# A helical minibinder against a Lokiarchaeota Roadblock/LC7 protein

The starting design was a 69-residue minibinder that lay with helices 2 and 3 against a Roadblock/LC7 domain-containing protein from a Candidatus Lokiarchaeota archaeon.

Target: MKKIISQIEAARFLNKVTENFPNFLAGIITDKHGFPIASKIPKNFPYKENLLALEAVARKRSFIKQSNYIKVKRFLNDGKTVRMLLLLRKPNKYVYAYKKLNKILASNYNHF

Starting design: DRIREFLETLSRERLERLFDILQEVLTILNRLHRRAQARGDEEGMERVARINKMVFRIVDMIDEVLDSM

Predicted starting complex, target first:
Amino acid sequence: MKKIISQIEAARFLNKVTENFPNFLAGIITDKHGFPIASKIPKNFPYKENLLALEAVARKRSFIKQSNYIKVKRFLNDGKTVRMLLLLRKPNKYVYAYKKLNKILASNYNHF
Amino acid sequence: DRIREFLETLSRERLERLFDILQEVLTILNRLHRRAQARGDEEGMERVARINKMVFRIVDMIDEVLDSM
């Protein structure tokens, strides 16, 4: 039986990562098919969960067309079956936040 | 090709409406996938994933047509 990916664990991970980004707008964790596992989307954000999921798994086309957004995409495991998208507002000046993200990823890699 | 040709005949408003409807379909597919996963139905998960992929392709075509308008 394939491992069941916990929605609660994914939500906790997403919170842990995003709390380090003052320019955070929205985020999502999906499986390889784009099925949402957890998301953090403010009220009144112009894009819904499924559009973030599409963006997270998109290879060529961008569905979120805001030039003032930064899109951070990361795989959370070796099999590339769990993906994360973070949307951040430009300008990108939070170097420490990226260092923290990389540390969190290394500590939790393949947990999913 | 026939799907794209059909999409090109639609107004911007109808394309945007269809895009929104397909977002609702993706929500339903997510629920079906979760149900199949909860009961250990790997064949059901694969069927839903194939449908999900087809819906993504249609959404991609709609977005491309909208960009060309």

Helix 2 reached from the target's Asn50 and Leu51 to its loop spanning His33 to Pro36. Helix 3 ran from that loop, across target Leu54 and Val57, to a second loop bearing Arg61, Phe63 and Lys65. All structures and outcomes here were computed rather than measured, with each model scored at its interface. Swaps are always in the binder.

## Helix 2 and its surroundings

The first variant was Arg47Ala, at a helix 3 position with no lasting target contact. The score was essentially unchanged. Alanine made no contact either, suggesting that the long, charged side chain was dispensable.

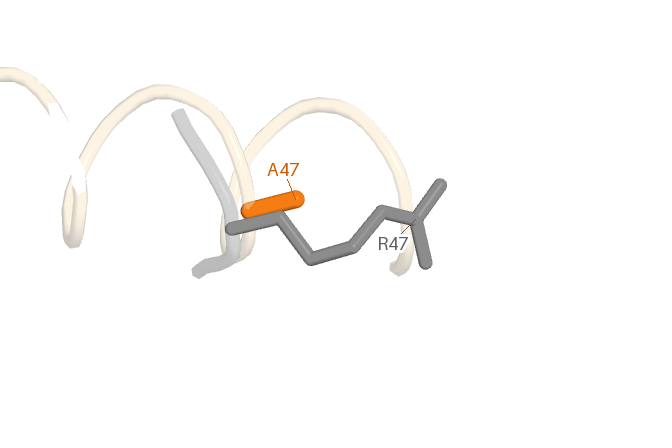
Arg47Ala, with the old side chain gray and the new one orange; target residues, blue in the close-ups, are too distant to be drawn here. The close-ups each come from a single predicted structure, whose polar contacts are dashed; only those that persist from model to model count as bonds in the text.

Leu29Phe and Asn30Lys changed helix 2 residues that grazed target Phe35 and, for Asn30, Pro36 too. The predicted effect was neutral. Lys30 rested on Pro36 and formed a salt bridge with target Glu49, but Phe29 remained peripheral and binder Val48 left Phe35. Gains and losses may have cancelled.

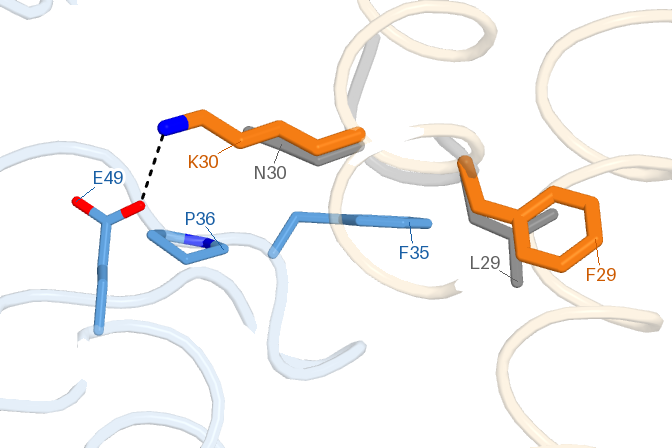
Asn30Lys and Leu29Phe with target Phe35, Pro36 and Glu49.

Thr27Leu and Asn52Ser replaced two hydrogen-bonding residues: Thr27 bonded to target Asn50, while Asn52 bonded to the backbone of target His33 and lay against Phe35. This variant tied with the running best. The binder shifted, with Leu27 meeting target Asn50, Leu51 and Leu54 and Ser52 only brushing the loop. Contacts elsewhere were both made and broken, apparently an even trade.

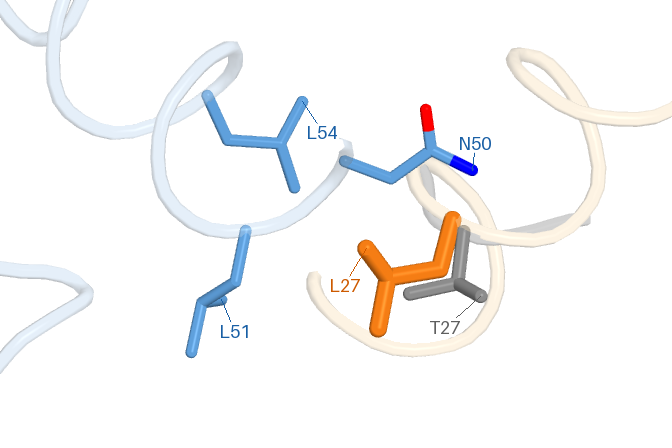
Thr27Leu with target Asn50, Leu51 and Leu54, the old binder overlaid on the new pose.

Arg34Gln removed an arginine that hydrogen-bonded to the backbone of target Pro36. The score hardly moved. Gln34 found no steady partner, so that bond probably contributed little.

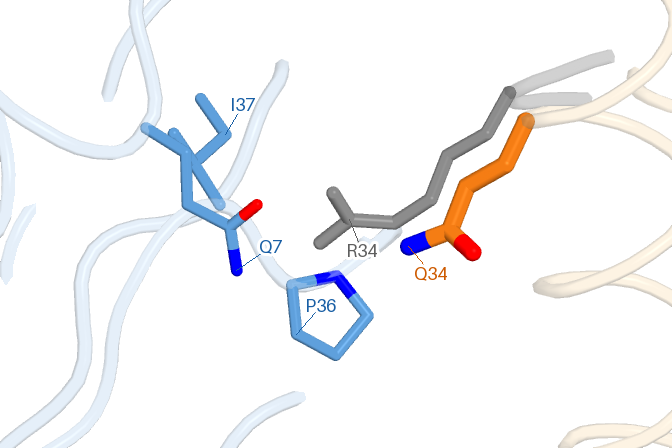
Arg34Gln with target Gln7, Pro36 and Ile37.

## Helix 3 and the nonpolar surface

Ala49Ile enlarged a helix 3 residue that sat against target His33. It was superior by the score and became the running best. Ile49 kept that contact, and binder Val59 now reached target Leu54. The branched side chain plausibly covered the histidine ring more fully.

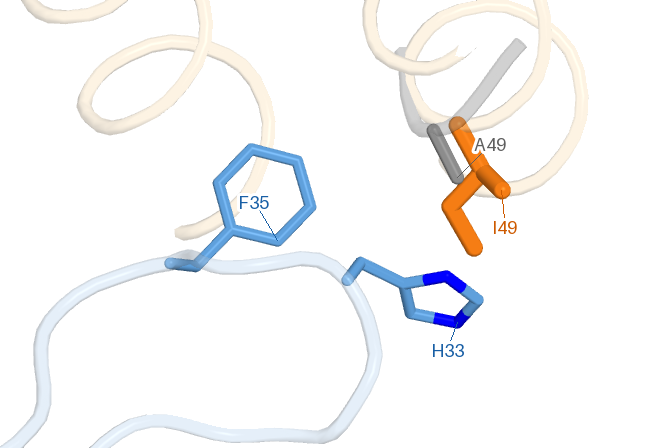
Ala49Ile with target His33 and Phe35.

Ile49Ser then put a small polar residue in place of that isoleucine on target His33. The predicted effect was strongly negative, and the binder could not be placed reliably. Since the similarly small alanine had been tolerated, polarity probably mattered as well as lost bulk.

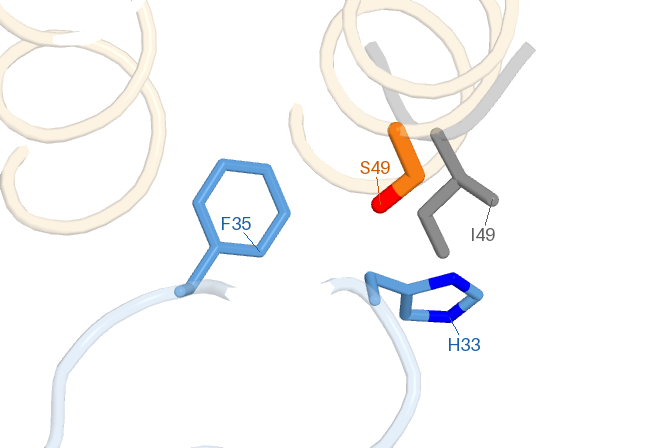
Ile49Ser with target His33 and Phe35.

Phe56Trp enlarged the ring lying across target Gly34, Leu54 and Val57. The variant was inferior by the score. Tryptophan touched the same residues, but binder Val59 lost target Leu54 and Phe63, and binder Asp63 no longer lay against Arg61. The wider ring may have propped this stretch of helix away from the target.

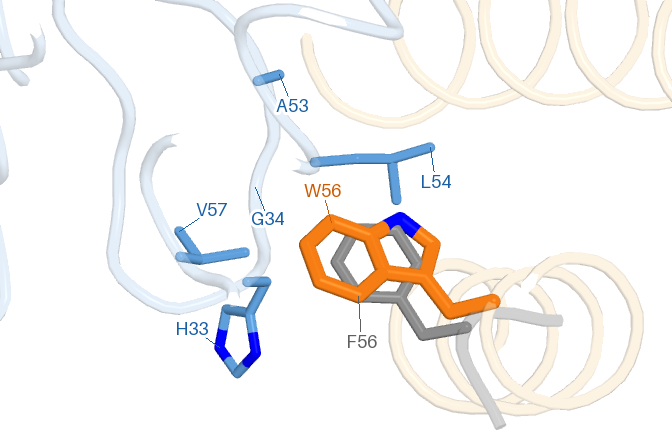
Phe56Trp with target His33, Gly34, Ala53, Leu54 and Val57.

Lys53Ala and Val59Met came together; Lys53 had no steady partner, whereas Val59 touched target Leu54 and Phe63. The predicted effect was strongly positive, and both swaps were carried forward. Ala53 stayed clear of the target and Met59 touched Leu54 alone, while binder Asp60 gained target Phe63 and binder Leu26 lost Leu54. Flexible methionine may have fitted better, but the contacts do not explain so large a gain, and neither swap was tested separately.

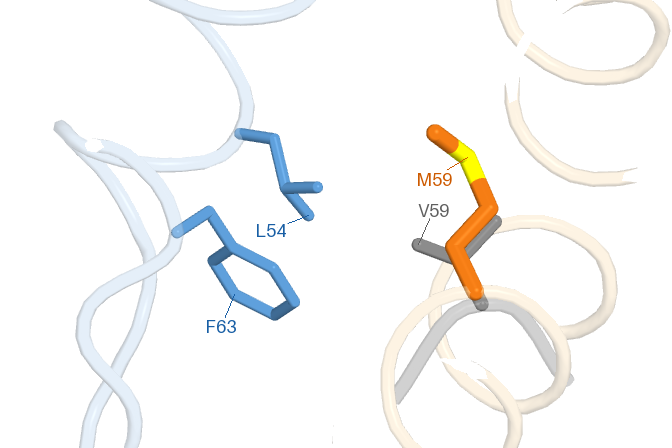
Val59Met with target Leu54 and Phe63.

His33Asp and Val48Met altered binder residues that met target Phe35 from helices 2 and 3, respectively. By the score, the pair was far inferior, and no dependable pose emerged. A carboxylate near target Asp31 could have been repelled, or methionine could have crowded Phe35.

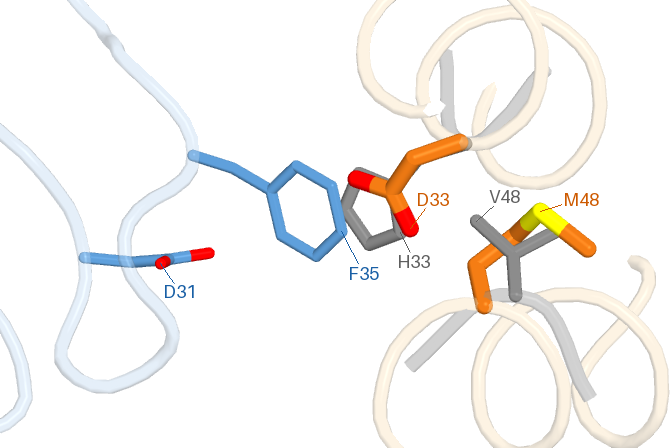
His33Asp and Val48Met with target Asp31 and Phe35.

Phe56Tyr added a hydroxyl to the ring over target Gly34, Leu54 and Val57. It scored level with the running best. Tyr56 retained those contacts and hydrogen-bonded to the Gly34 backbone, while binder Arg34 lost its bond to Pro36. The site seemed to accommodate a single ring, with or without a hydroxyl.

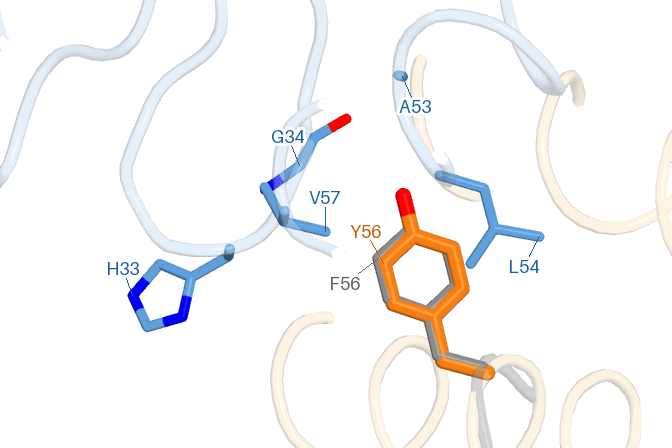
Phe56Tyr with target His33, Gly34, Ala53, Leu54 and Val57.

## The Arg61 and Phe35 loops

Asp60Gly removed a helix 3 side chain that lay against target Arg61 and Phe63 and formed a salt bridge with the arginine. The predicted effect was positive, making this the running best. Gly60 only skimmed those residues, and binder Asp63 lost a backbone hydrogen bond to Arg61. The contacts do not account for the gain; perhaps aspartate was cramped, or costly to strip of water.

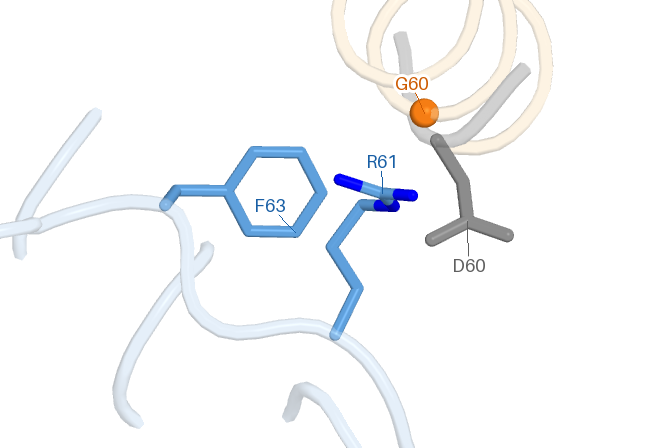
Asp60Gly with target Arg61 and Phe63.

Glu64Gln neutralized a residue resting against target Arg61. No real change in score followed. Glutamine kept the contact, so the charge seemed unnecessary here.

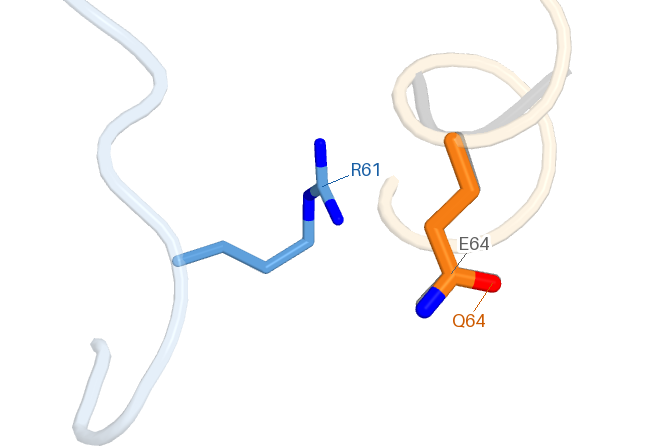
Glu64Gln with target Arg61.

Thr27Asn and His33Asp changed the binder's hydrogen-bond partner for target Asn50 and its histidine against target Phe35. The predicted effect was heavily negative. Asn27 preserved the bond, and Asp33 still touched Phe35 but sat close to target Asp31. Repulsion between the acids would fit both variants containing His33Asp, although that swap was never isolated.

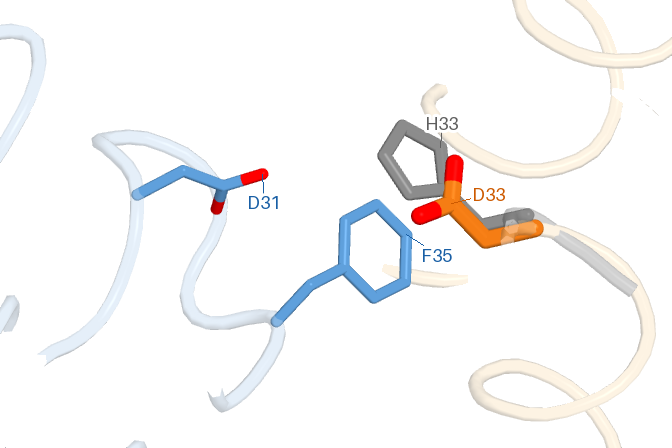
His33Asp with target Asp31 and Phe35.

Phe19Arg and Ile49Lys put positive charges at two nonpolar contacts: Phe19 lay on target Leu51 and Phe63, and Ile49 by now on target His33 and Phe35. The variant proved far inferior by the score, with no trustworthy placement. Either swap could have been responsible, as burying charge against such surfaces is usually costly.

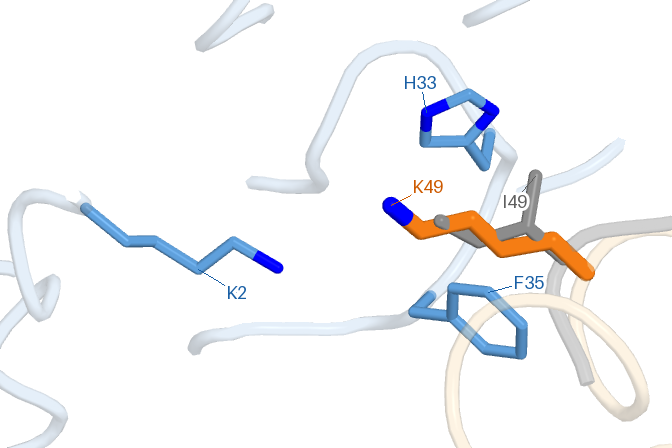
Ile49Lys with target Lys2, His33 and Phe35.

Arg34Lys and Gly60Asp replaced residues in only light contact, Arg34 with target Pro36 and Gly60 with target Arg61 and Phe63. The predicted effect was sharply negative. Lys34 had no steady partner, while Asp60 regained its packing and its salt bridge to Arg61. Undoing Asp60Gly probably explained part of the drop, though the lysine may have added to it.

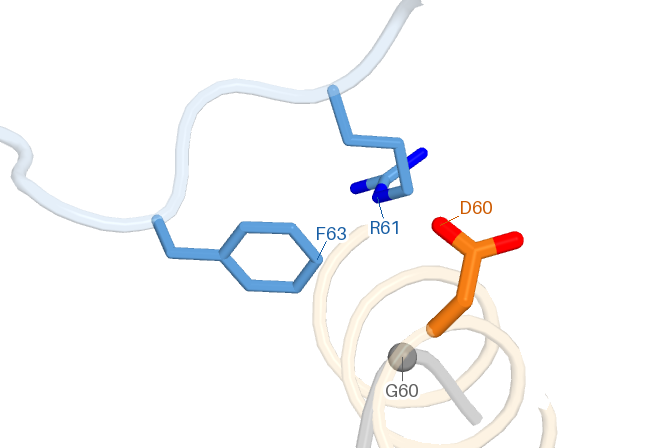
Gly60Asp with target Arg61 and Phe63.

Asn52Gln and Glu64Ile changed the asparagine bonded to the target's His33 backbone and the glutamate against target Arg61. The score stayed about the same. Gln52 kept the bond and lay against His33 and Phe35, and Ile64 still met Arg61. Binder Phe56 lost target Gly34 and Val57, possibly offsetting any benefit.

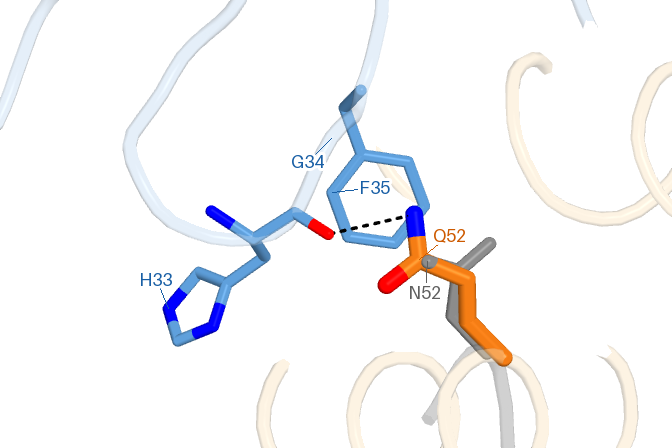
Asn52Gln with target His33, Gly34 and Phe35.

Asp63Ser removed a carboxylate that formed salt bridges with target Arg61 and Lys65, from a residue also lying against Arg61 and Phe63. This variant was inferior by the score. Serine kept Phe63 and hydrogen-bonded to Lys65, which was probably a poor substitute for charge pairing.

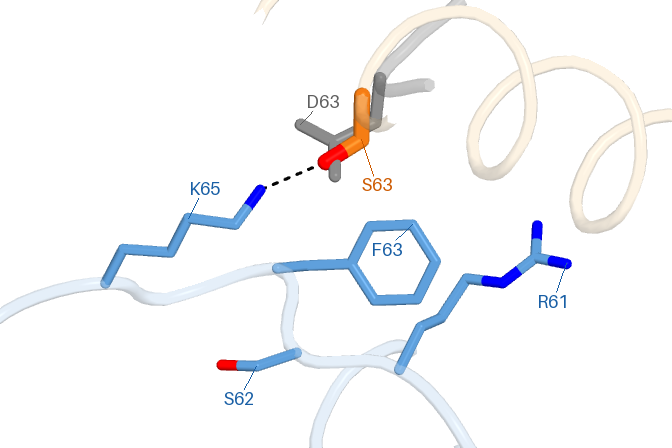
Asp63Ser with target Arg61, Ser62, Phe63 and Lys65.

## What the target wants

The best design overall carried Ala49Ile, Lys53Ala, Val59Met and Asp60Gly. It was far superior to the start by the score, and its interface was predicted with confidence.

Final design: DRIREFLETLSRERLERLFDILQEVLTILNRLHRRAQARGDEEGMERVIRINAMVFRIMGMIDEVLDSM

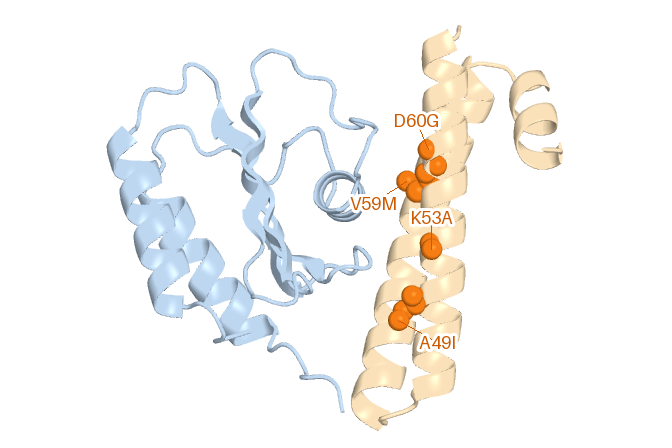
The final complex, with the target pale blue, the binder pale orange and side chains that differ from the start as orange spheres.

The predictions favored a nonpolar strip along binder helix 3: isoleucine at 49 against target His33 and Phe35, and phenylalanine or tyrosine at 56 over Gly34, Leu54 and Val57. Met59 on target Leu54 was favored jointly with Ala53. Binder Phe19 covered target Leu51 and Phe63, and binder His33 and Val48 flanked Phe35, though none was tested alone. Binder Thr27 and Asn52 supplied hydrogen bonds but could be replaced together without predicted cost.

Opposite the target's Arg61 and Lys65, the predictions favored aspartate at binder position 63 but glycine at 60, so a salt bridge did not guarantee a benefit. Binder Asp67 also paired with these residues but went untested, while position 64 needed no charge. The predictions argued against serine at 49 or 63 and tryptophan at 56. Less certainly, they also disfavored an acid at binder position 33, near target Asp31, and positive charges at 19 and 49.